# An antibody Fv against a DUF2630 family protein

The starting design was an antibody Fv docked against helices of a DUF2630 family protein from Acidimicrobiia. Nothing here was measured: the structures were predicted, and the effect of each change was inferred from those predictions.

Target: MLLRDTIDELDGLIVELVELRDSLTRAEQAESVDNALWDAEAALRRVARRADARAHTVRRAIELQLAEETHRDGPNDLRTA

Starting design: VH: EVQLVESGGGLVQPGKSLKLSCEASGFTFSDYDDHWVRQAPGRGLESVAYINYDGSRKKYADAVKGRFTVSRDNAKNLLFLQMNILKSEDTAMYYCAREGNDIDYWGQGTMVTVSS VL: DIQMTQSPSSLPASLGDRVTINCQASQDIGISLNWYQQKPGKAPKLLIYYAYLLADGVPSRFSGSGSGRDSSFTISSLESEDIGSYYCQQFKSSPWTFGPGTKLEIK

Structure prediction before any mutation:
């Protein structure tokens, strides 16, 4: 479930970035860049925020998994630490 | 936690002015673009104004251009909507909303009634 | 500004029904589309983003599909808590623009 949700969000981010690149290419060819640059900043900032939020979600899931492993019967033999 | 709280609504006569405020807390306000969205009683959602994170770009719905001004004070975590030359069709609940990450956050709204 | 339309404007349905709401944009918005639920007296709540991704905590009976100009929103089996109004909203360009809404009611 977490991996599927993460893959699905990555797919959405990729589509948004491809659409942005295509929009910028069209604006460059038409030499009509004003709204395209404003829209690009907004889109890039949205993508960055969504990626960061997903990273925190993944980190929380890692921490829960580590807590479950410790509770389950742990351990752990620290060979180096 | 993340909160957006609108204030400044009330009953006003046509032609008068009103200034709405939105106070943000629980997040870095200056990282986010913001919106004012309104909803007339029994009607749908309508975007009113947009302001980007540092206030350098603003956009308005056609119905309010020239009458409403959006602004922000990032040092105080405040978003504003100055509404001039109010008309009865401006009667609505006004929400501020963060254009955010995975979850868009909305305030509870402040009611503006324009009536003679 | 990008204009959004929705159909139907009102949708009476029975518990357990499959419900579908359609949304159209005046220009290509790709997958830059959200769906919101609004219950009376409450602020809207995000259900779907990127046209088909469930927001956190949203039940799997909700789904979305489509891209470009045409999108749809489906409730696979209507529950009583699903009563309210539903709005599509594009975020391809600022400001946000919303569909006019669909009021979902129990028959």
């Amino acid at each position: 479930m977490l991996l599927r949700d993460t893959i699905d969000e990555l797919d959405g981010l990729i589509v948004e970035l491809v659409e942005l690149r295509d929009s910028l290419t069209r604006a460059e060819q038409a030499e009509s860049v004003d709204n395209a640059l404003w829209d690009a900043e907004a889109a890039l900032r949205r993508v960055a925020r969504r990626a960061d939020a997903r990273a925190h979600t993944v980190r929380r899931a890692i921490e829960l998994q580590l807590a479950e492993e410790t509770h389950r019967d742990g351990p752990n033999d620290l060979r180096t630490a | 936690e993340v909160q957006l709280v609108e204030s400044g609504g009330g009953l006003v006569q046509p032609g008068k002015s009103l200034k709405l405020s939105c106070e943000a807390s629980g997040f870095t306000f200056s990282d986010y673009d913001d919106h004012w969205v309104r909803q007339a009683p029994g009607r749908g959602l309508e975007s009113v104004a947009y302001i980007n994170y540092d206030g350098s770009r603003k956009k308005y719905a056609d119905a309010v251009k020239g009458r409403f001004t959006v602004s922000r004070d990032n040092a105080k975590n405040l978003l504003f909507l100055q509404m001039n030359i109010l008309k009865s069709e401006d009667t609505a609940m006004y929400y501020c909303a963060r254009e955010g990450n995975d979850i868009d956050y909305w305030g509870q709204g402040t009611m503006v009634t324009v009536s003679s | 500004d990008i204009q959004m339309t929705q159909s139907p404007s009102s949708l009476p349905a029975s518990l357990g029904d499959r419900v579908t709401i359609n949304c159209q944009a005046s220009q290509d918005i790709g997958i830059s589309l959200n769906w919101y639920q609004q219950k009376p007296g409450k602020a809207p709540k995000l259900l779907i983003y990127y046209a088909y991704l469930l927001a956190d905590g949203v039940p799997s009976r909700f789904s979305g599909s489509g891209s470009g100009r045409d999108s749809s929103f489906t409730i696979s089996s209507l529950e009583s808590e699903d009563i309210g109004s539903y709005y599509c909203q594009q975020f391809k360009s600022s400001p946000w623009t919303f569909g006019p809404g669909t009021k979902l009611e129990i028959k």

H: and L: mark the binder's heavy and light chains, each numbered sequentially; unprefixed residues belong to the target.

The heavy chain faced a largely basic stretch. H:E99 formed a salt bridge with R46, the H:D31 backbone hydrogen-bonded to R45 and R49, and H:Y53 lay against R45 while bonding to E41. H:R57 bonded to N35 and rested on W38. The light chain covered a more acidic stretch, with L:I31 over G12 and V15, L:L53 beside D8 and E9, and L:Y50 bridging E16 and R50. This design was the first incumbent, the running best from which each mutant was made and against which it was compared.

## Mutant 1: Y to H at position H:53, K to Y at H:59, I to M at L:31

Predicted binding was sharply reduced, and no reliable pose emerged. Histidine may have lacked tyrosine's reach to E41, and flexible methionine may have fitted G12 and V15 less well. H:K59 had only grazed N35. No single change could be blamed.

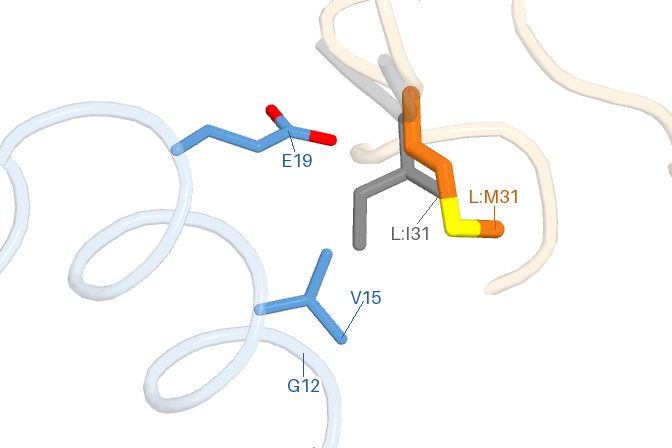
I to M at L:31, overlaid on the earlier pose near G12, V15 and E19, with the old side chain gray, the new one orange and target residues blue. Throughout, dashed lines are the polar contacts of just the one model drawn; the text follows the consensus of the predictions, so the two can differ.

## Mutant 2: R to Y at position H:57, L to R at L:53, A to E at L:55

The combination was predicted to be neutral. In CDR-H2, H:Y57 lay against N35 and W38 and bonded to D39. In CDR-L2, L:R53 formed salt bridges with D5 and E9 but approached the like-charged R54, which may have offset them. L:55 made no lasting contact in either form.

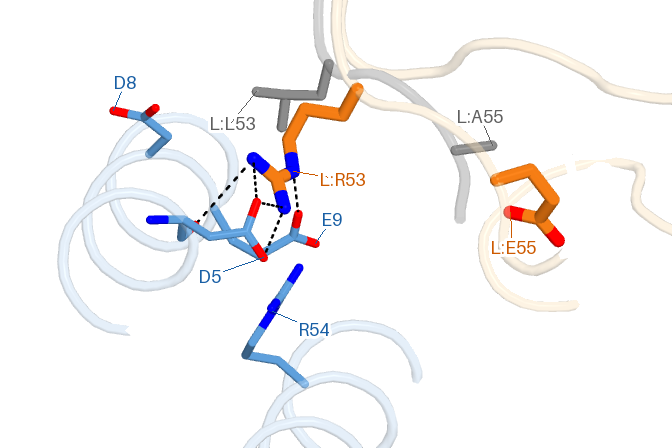
L to R at L:53 and A to E at L:55, with D5, D8, E9 and R54.

## Mutant 3: Y to F at position H:53, E to M at H:99, L to G at L:53

By the model, this mutant was far less likely to bind, and its placement was uncertain. The changes removed the hydroxyl bonded to E41, the charge paired with R46, and the side chain covering D8 and E9. Any of these losses could have mattered.

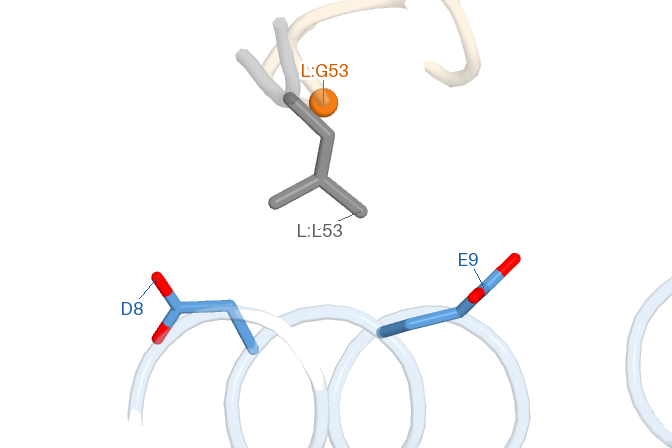
L to G at L:53, overlaid on the earlier pose beside D8 and E9.

## Mutant 4: Y to E at position H:53, K to E at H:59, S to T at L:32

These changes were predicted to be strongly deleterious, leaving no dependable pose. H:E53 replaced the ring against R45 with an acid that E41 might repel. H:K59 had been peripheral, as had L:S32 near E16 and E19.

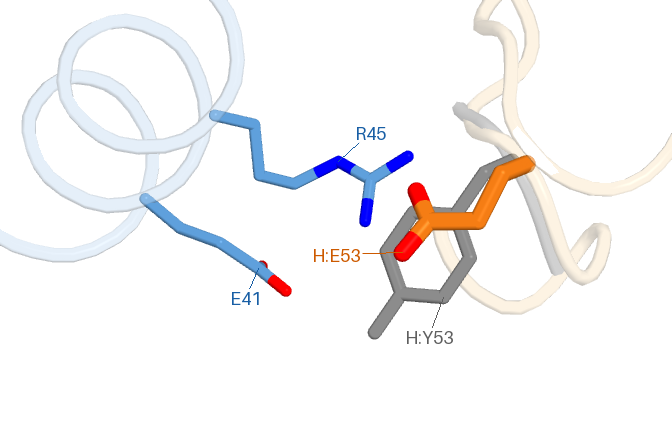
Y to E at H:53, superimposed on the earlier pose with E41 and R45.

## Mutant 5: R to I at position H:57, Y to N at L:50, K to E at L:92

Predicted binding fell steeply, and the complex could not be modelled with confidence. L:Y50 had covered G12 and L13 while bonding to E16 and R50, a span asparagine probably could not match. However, H:I57 also gave up the side-chain bond to N35, and L:E92 put an acid near E19 and D39.

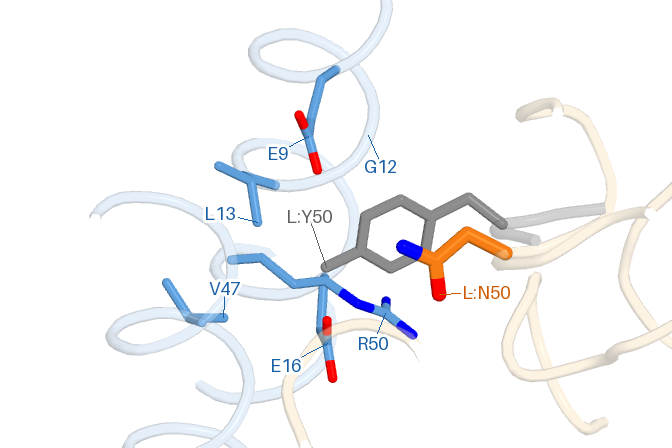
Y to N at L:50, overlaid on the earlier pose among E9, G12, L13, E16, V47 and R50.

## Mutant 6: R to M at position H:57

Predicted binding was essentially unchanged. Methionine stayed against W38 without bonding to N35, and H:D102 gained a salt bridge with R50. Arginine's charge therefore appeared dispensable here.

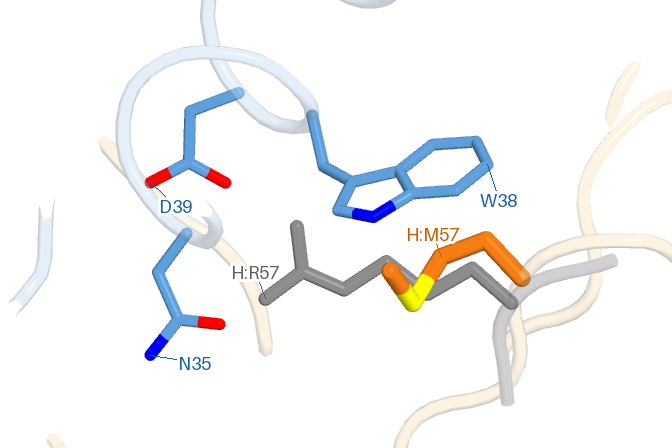
R to M at H:57, with N35, W38 and D39.

## Mutant 7: N to H at position H:52, S to G at L:32, Y to N at L:49

The model found this mutant much less likely to bind and settled on no clear pose. Framework residue L:Y49 had bonded to E9, perhaps beyond asparagine's reach. H:N52 had only brushed W38 and E41, though a ring there might crowd them, and glycine might loosen CDR-L1.

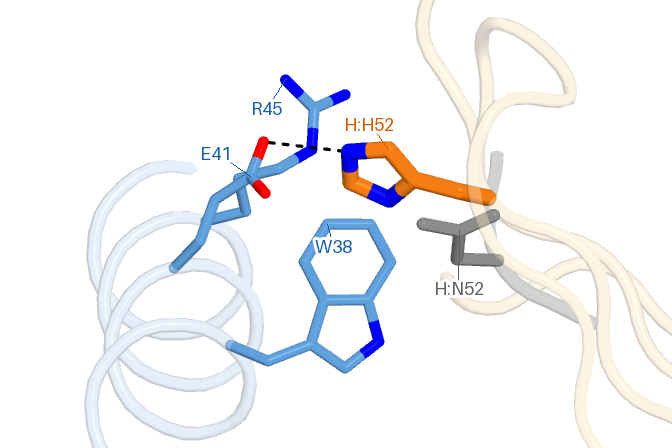
N to H at H:52, with W38, E41 and R45.

## Mutant 8: I to F at position H:103

Predicted binding was improved, and the mutant became the incumbent. Neither residue at this CDR-H3 position held a steady target contact. Elsewhere, L:S93 gained a bond to D39, and L:W96 replaced L:F91 in packing against R46. The larger ring may have acted indirectly, by repositioning neighbouring loops.

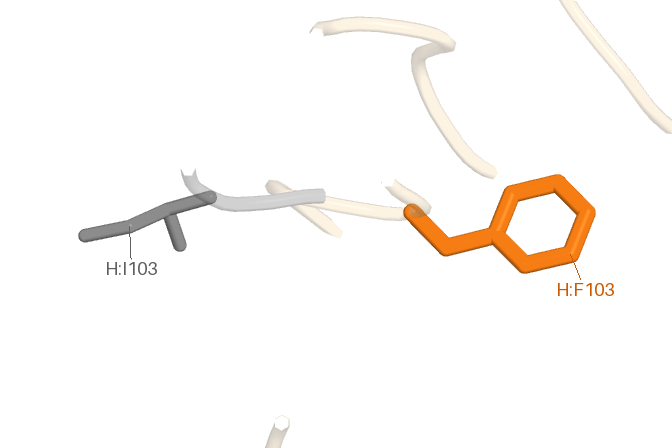
I to F at H:103, with the old binder overlaid on the new pose and no target residue near enough to draw.

## Mutant 9: R to L at position H:57

This change was predicted to be highly deleterious. Leucine kept W38 but lost N35, and the new L:S93 and L:W96 contacts disappeared. Methionine had lost the same N35 bond without cost, albeit before H:F103 was present, so that loss was an incomplete explanation. Leucine's branched shape may have fitted less well.

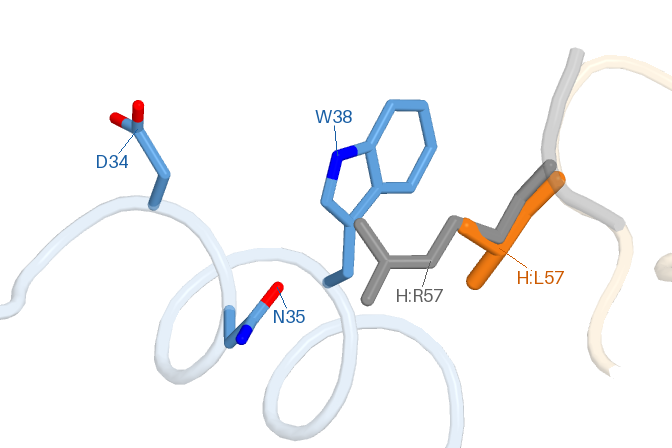
R to L at H:57, with D34, N35 and W38.

## Mutant 10: Y to Q at position H:32, D to Y at H:33, R to Y at H:57

Together these were predicted to be beneficial, and all were carried forward. In CDR-H1, H:Q32 gave up packing against R49, which H:F29 now contacted. H:Y33 traded the incumbent's salt bridge with R45 for packing against A42 and R45. H:Y57 preserved the N35 bond and W38 contact, while H:Y53 switched its bond from E41 to R45. Aromatic faces can suit arginine's flat head and long stem, but the credit could not be divided.

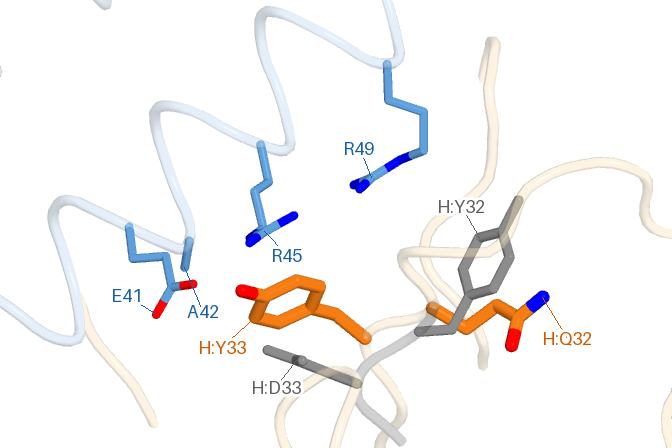
D to Y at H:33 and Y to Q at H:32, with E41, A42, R45 and R49.

## Mutant 11: D to S at position H:102, I to V at L:29, S to A at L:94

Predicted binding was reduced. L:A94 lost a side-chain bond to D39 but kept the backbone one, and L:S93 gained a bond there. Neither H:S102 nor L:V29 steadily touched the target. Further away, L:Y50 slipped off G12 and L13, and L:L53 off D8, possibly accounting for the decline.

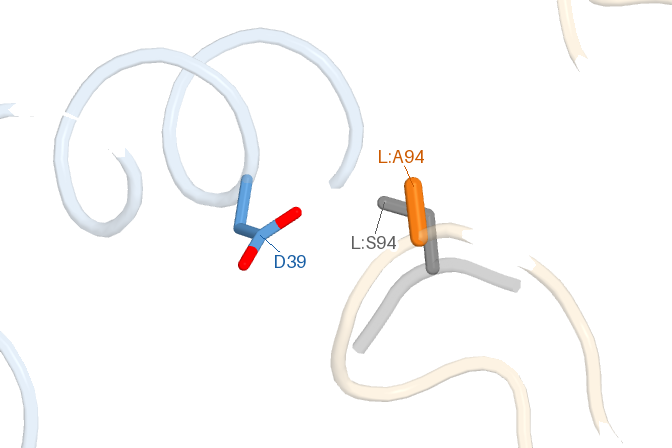
S to A at L:94, beside D39.

## Mutant 12: N to D at position H:101, I to V at L:29, A to E at L:55

By the model, this mutant was about as likely to bind as the incumbent. H:N101 had rested on A53; aspartate only skimmed R49, R50 and A53, forming no salt bridge. L:29 remained marginal at E19, L:E55 made no stable contact, and L:Y50 stopped packing against R50.

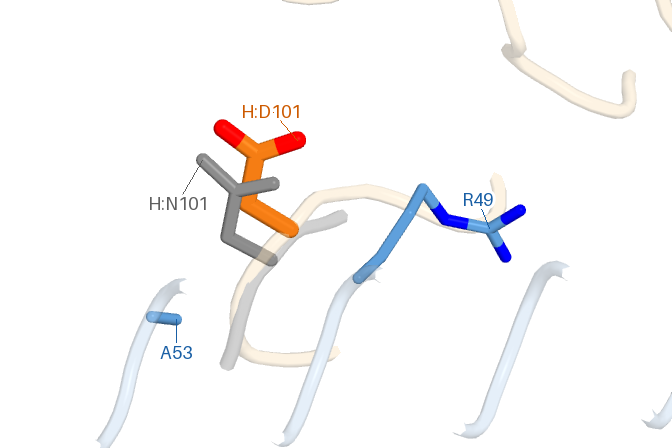
N to D at H:101, near R49 and A53.

## Mutant 13: N to D at position H:101, I to V at L:29, S to A at L:94

This set improved predicted binding and gave the new incumbent. H:D101 and L:V29 again made only glancing contacts. L:A94 held D39 through its backbone and L:S93 gained a bond to it, while L:Y49 and L:Y50 lost packing against R50. Each change had already appeared in a neutral or deleterious mutant, so the gain seemed to depend on the combination. The contacts did not clearly explain it.

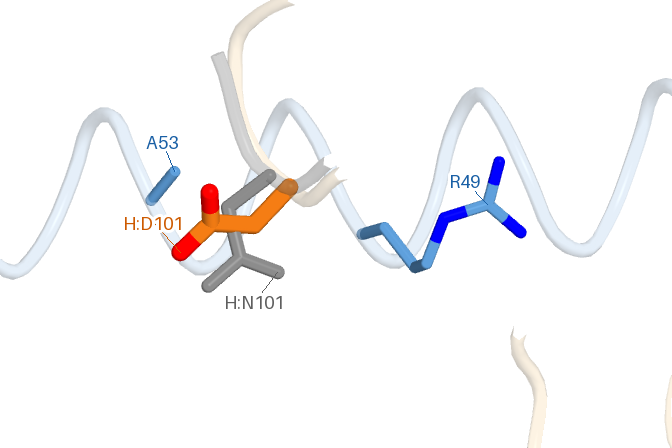
N to D at H:101 in this mutant, with R49 and A53.

## Mutant 14: K to Q at position L:92

A large drop in predicted binding followed. In CDR-L3, lysine had bonded to S23 and the E19 backbone. Glutamine engaged S23 and R26 instead, and CDR-L1 also met R26, while L:I31 left G12 and V15 for E19. The positive charge may have held the light chain in register along this acidic helix.

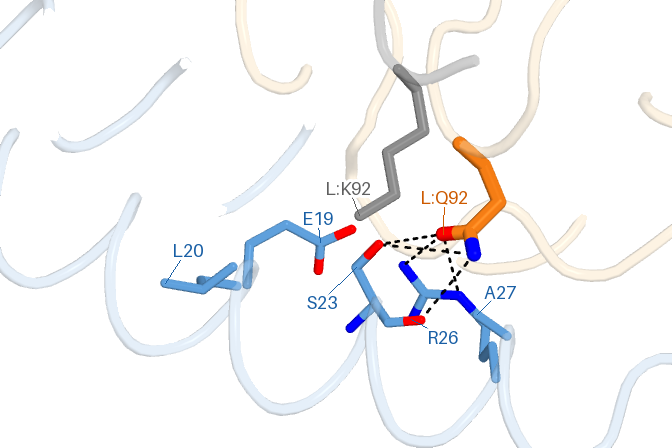
K to Q at L:92, with E19, L20, S23, R26 and A27.

## Mutant 15: Y to F at position H:53, D to Q at H:102, S to T at L:93

The net effect was predicted to be neutral. H:F53 still lay against R45 without the hydrogen bond, H:Q102 settled on A53, and L:T93 touched D39 instead of bonding to it. In this setting the H:53 hydroxyl seemed expendable.

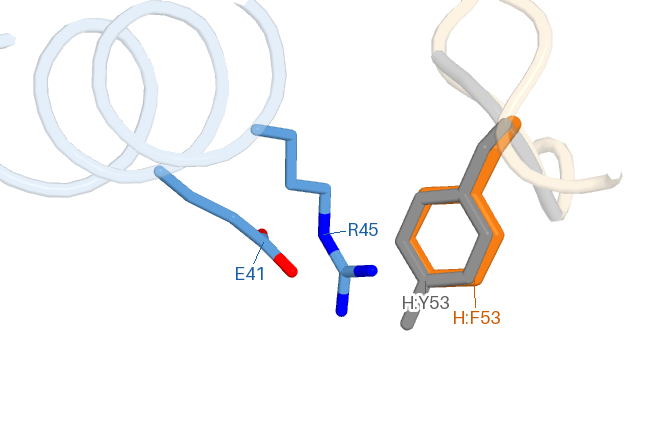
Y to F at H:53, with E41 and R45.

## The resulting design

Mutant 13 was the best overall, with a confidently modelled interface and predicted binding far above the start. It carried H:Q32, H:Y33, H:Y57, H:D101, H:F103, L:V29 and L:A94.

Final design: VH: EVQLVESGGGLVQPGKSLKLSCEASGFTFSDQYDHWVRQAPGRGLESVAYINYDGSYKKYADAVKGRFTVSRDNAKNLLFLQMNILKSEDTAMYYCAREGDDFDYWGQGTMVTVSS VL: DIQMTQSPSSLPASLGDRVTINCQASQDVGISLNWYQQKPGKAPKLLIYYAYLLADGVPSRFSGSGSGRDSSFTISSLESEDIGSYYCQQFKSAPWTFGPGTKLEIK

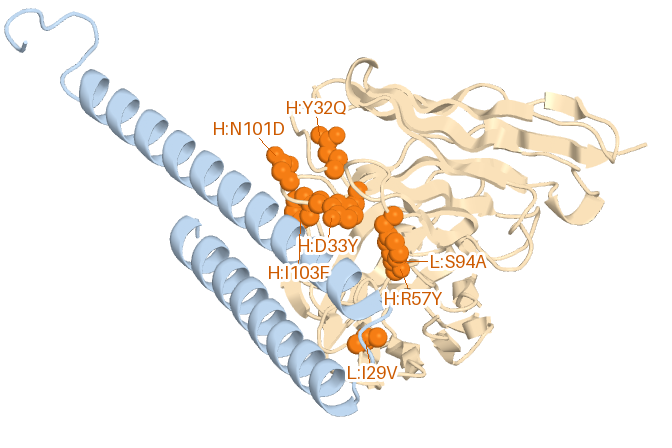
The whole final complex, with the target pale blue, the binder pale orange and side chains differing from the start as orange spheres.

## What the target wanted

On the heavy chain, the predictions favored rings at H:33 and H:53 against R45, an acid at H:99 paired with R46 and R49, and backbone bonds from H:31 and H:100 to R49. Tyrosine at H:57 served both W38 and N35, and methionine was tolerated there. Phenylalanine at H:103 helped without steadily touching the target.

On the light chain, they favored lysine at L:92 beside E19 and S23. The best design also kept isoleucine at L:31 over G12 and V15, tyrosine at L:50 between E16 and R50, phenylalanine at L:91 against R46, and bonds to D39 from L:S93 and the L:94 backbone. Several of these residues were never varied alone.

The clearest changes to avoid were leucine at H:57 and glutamine at L:92. Shrinking L:Y49, L:Y50 or L:L53, or removing the H:E99 charge, was also disfavored, though only in combinations. Extra salt bridges did not by themselves guarantee better predicted binding.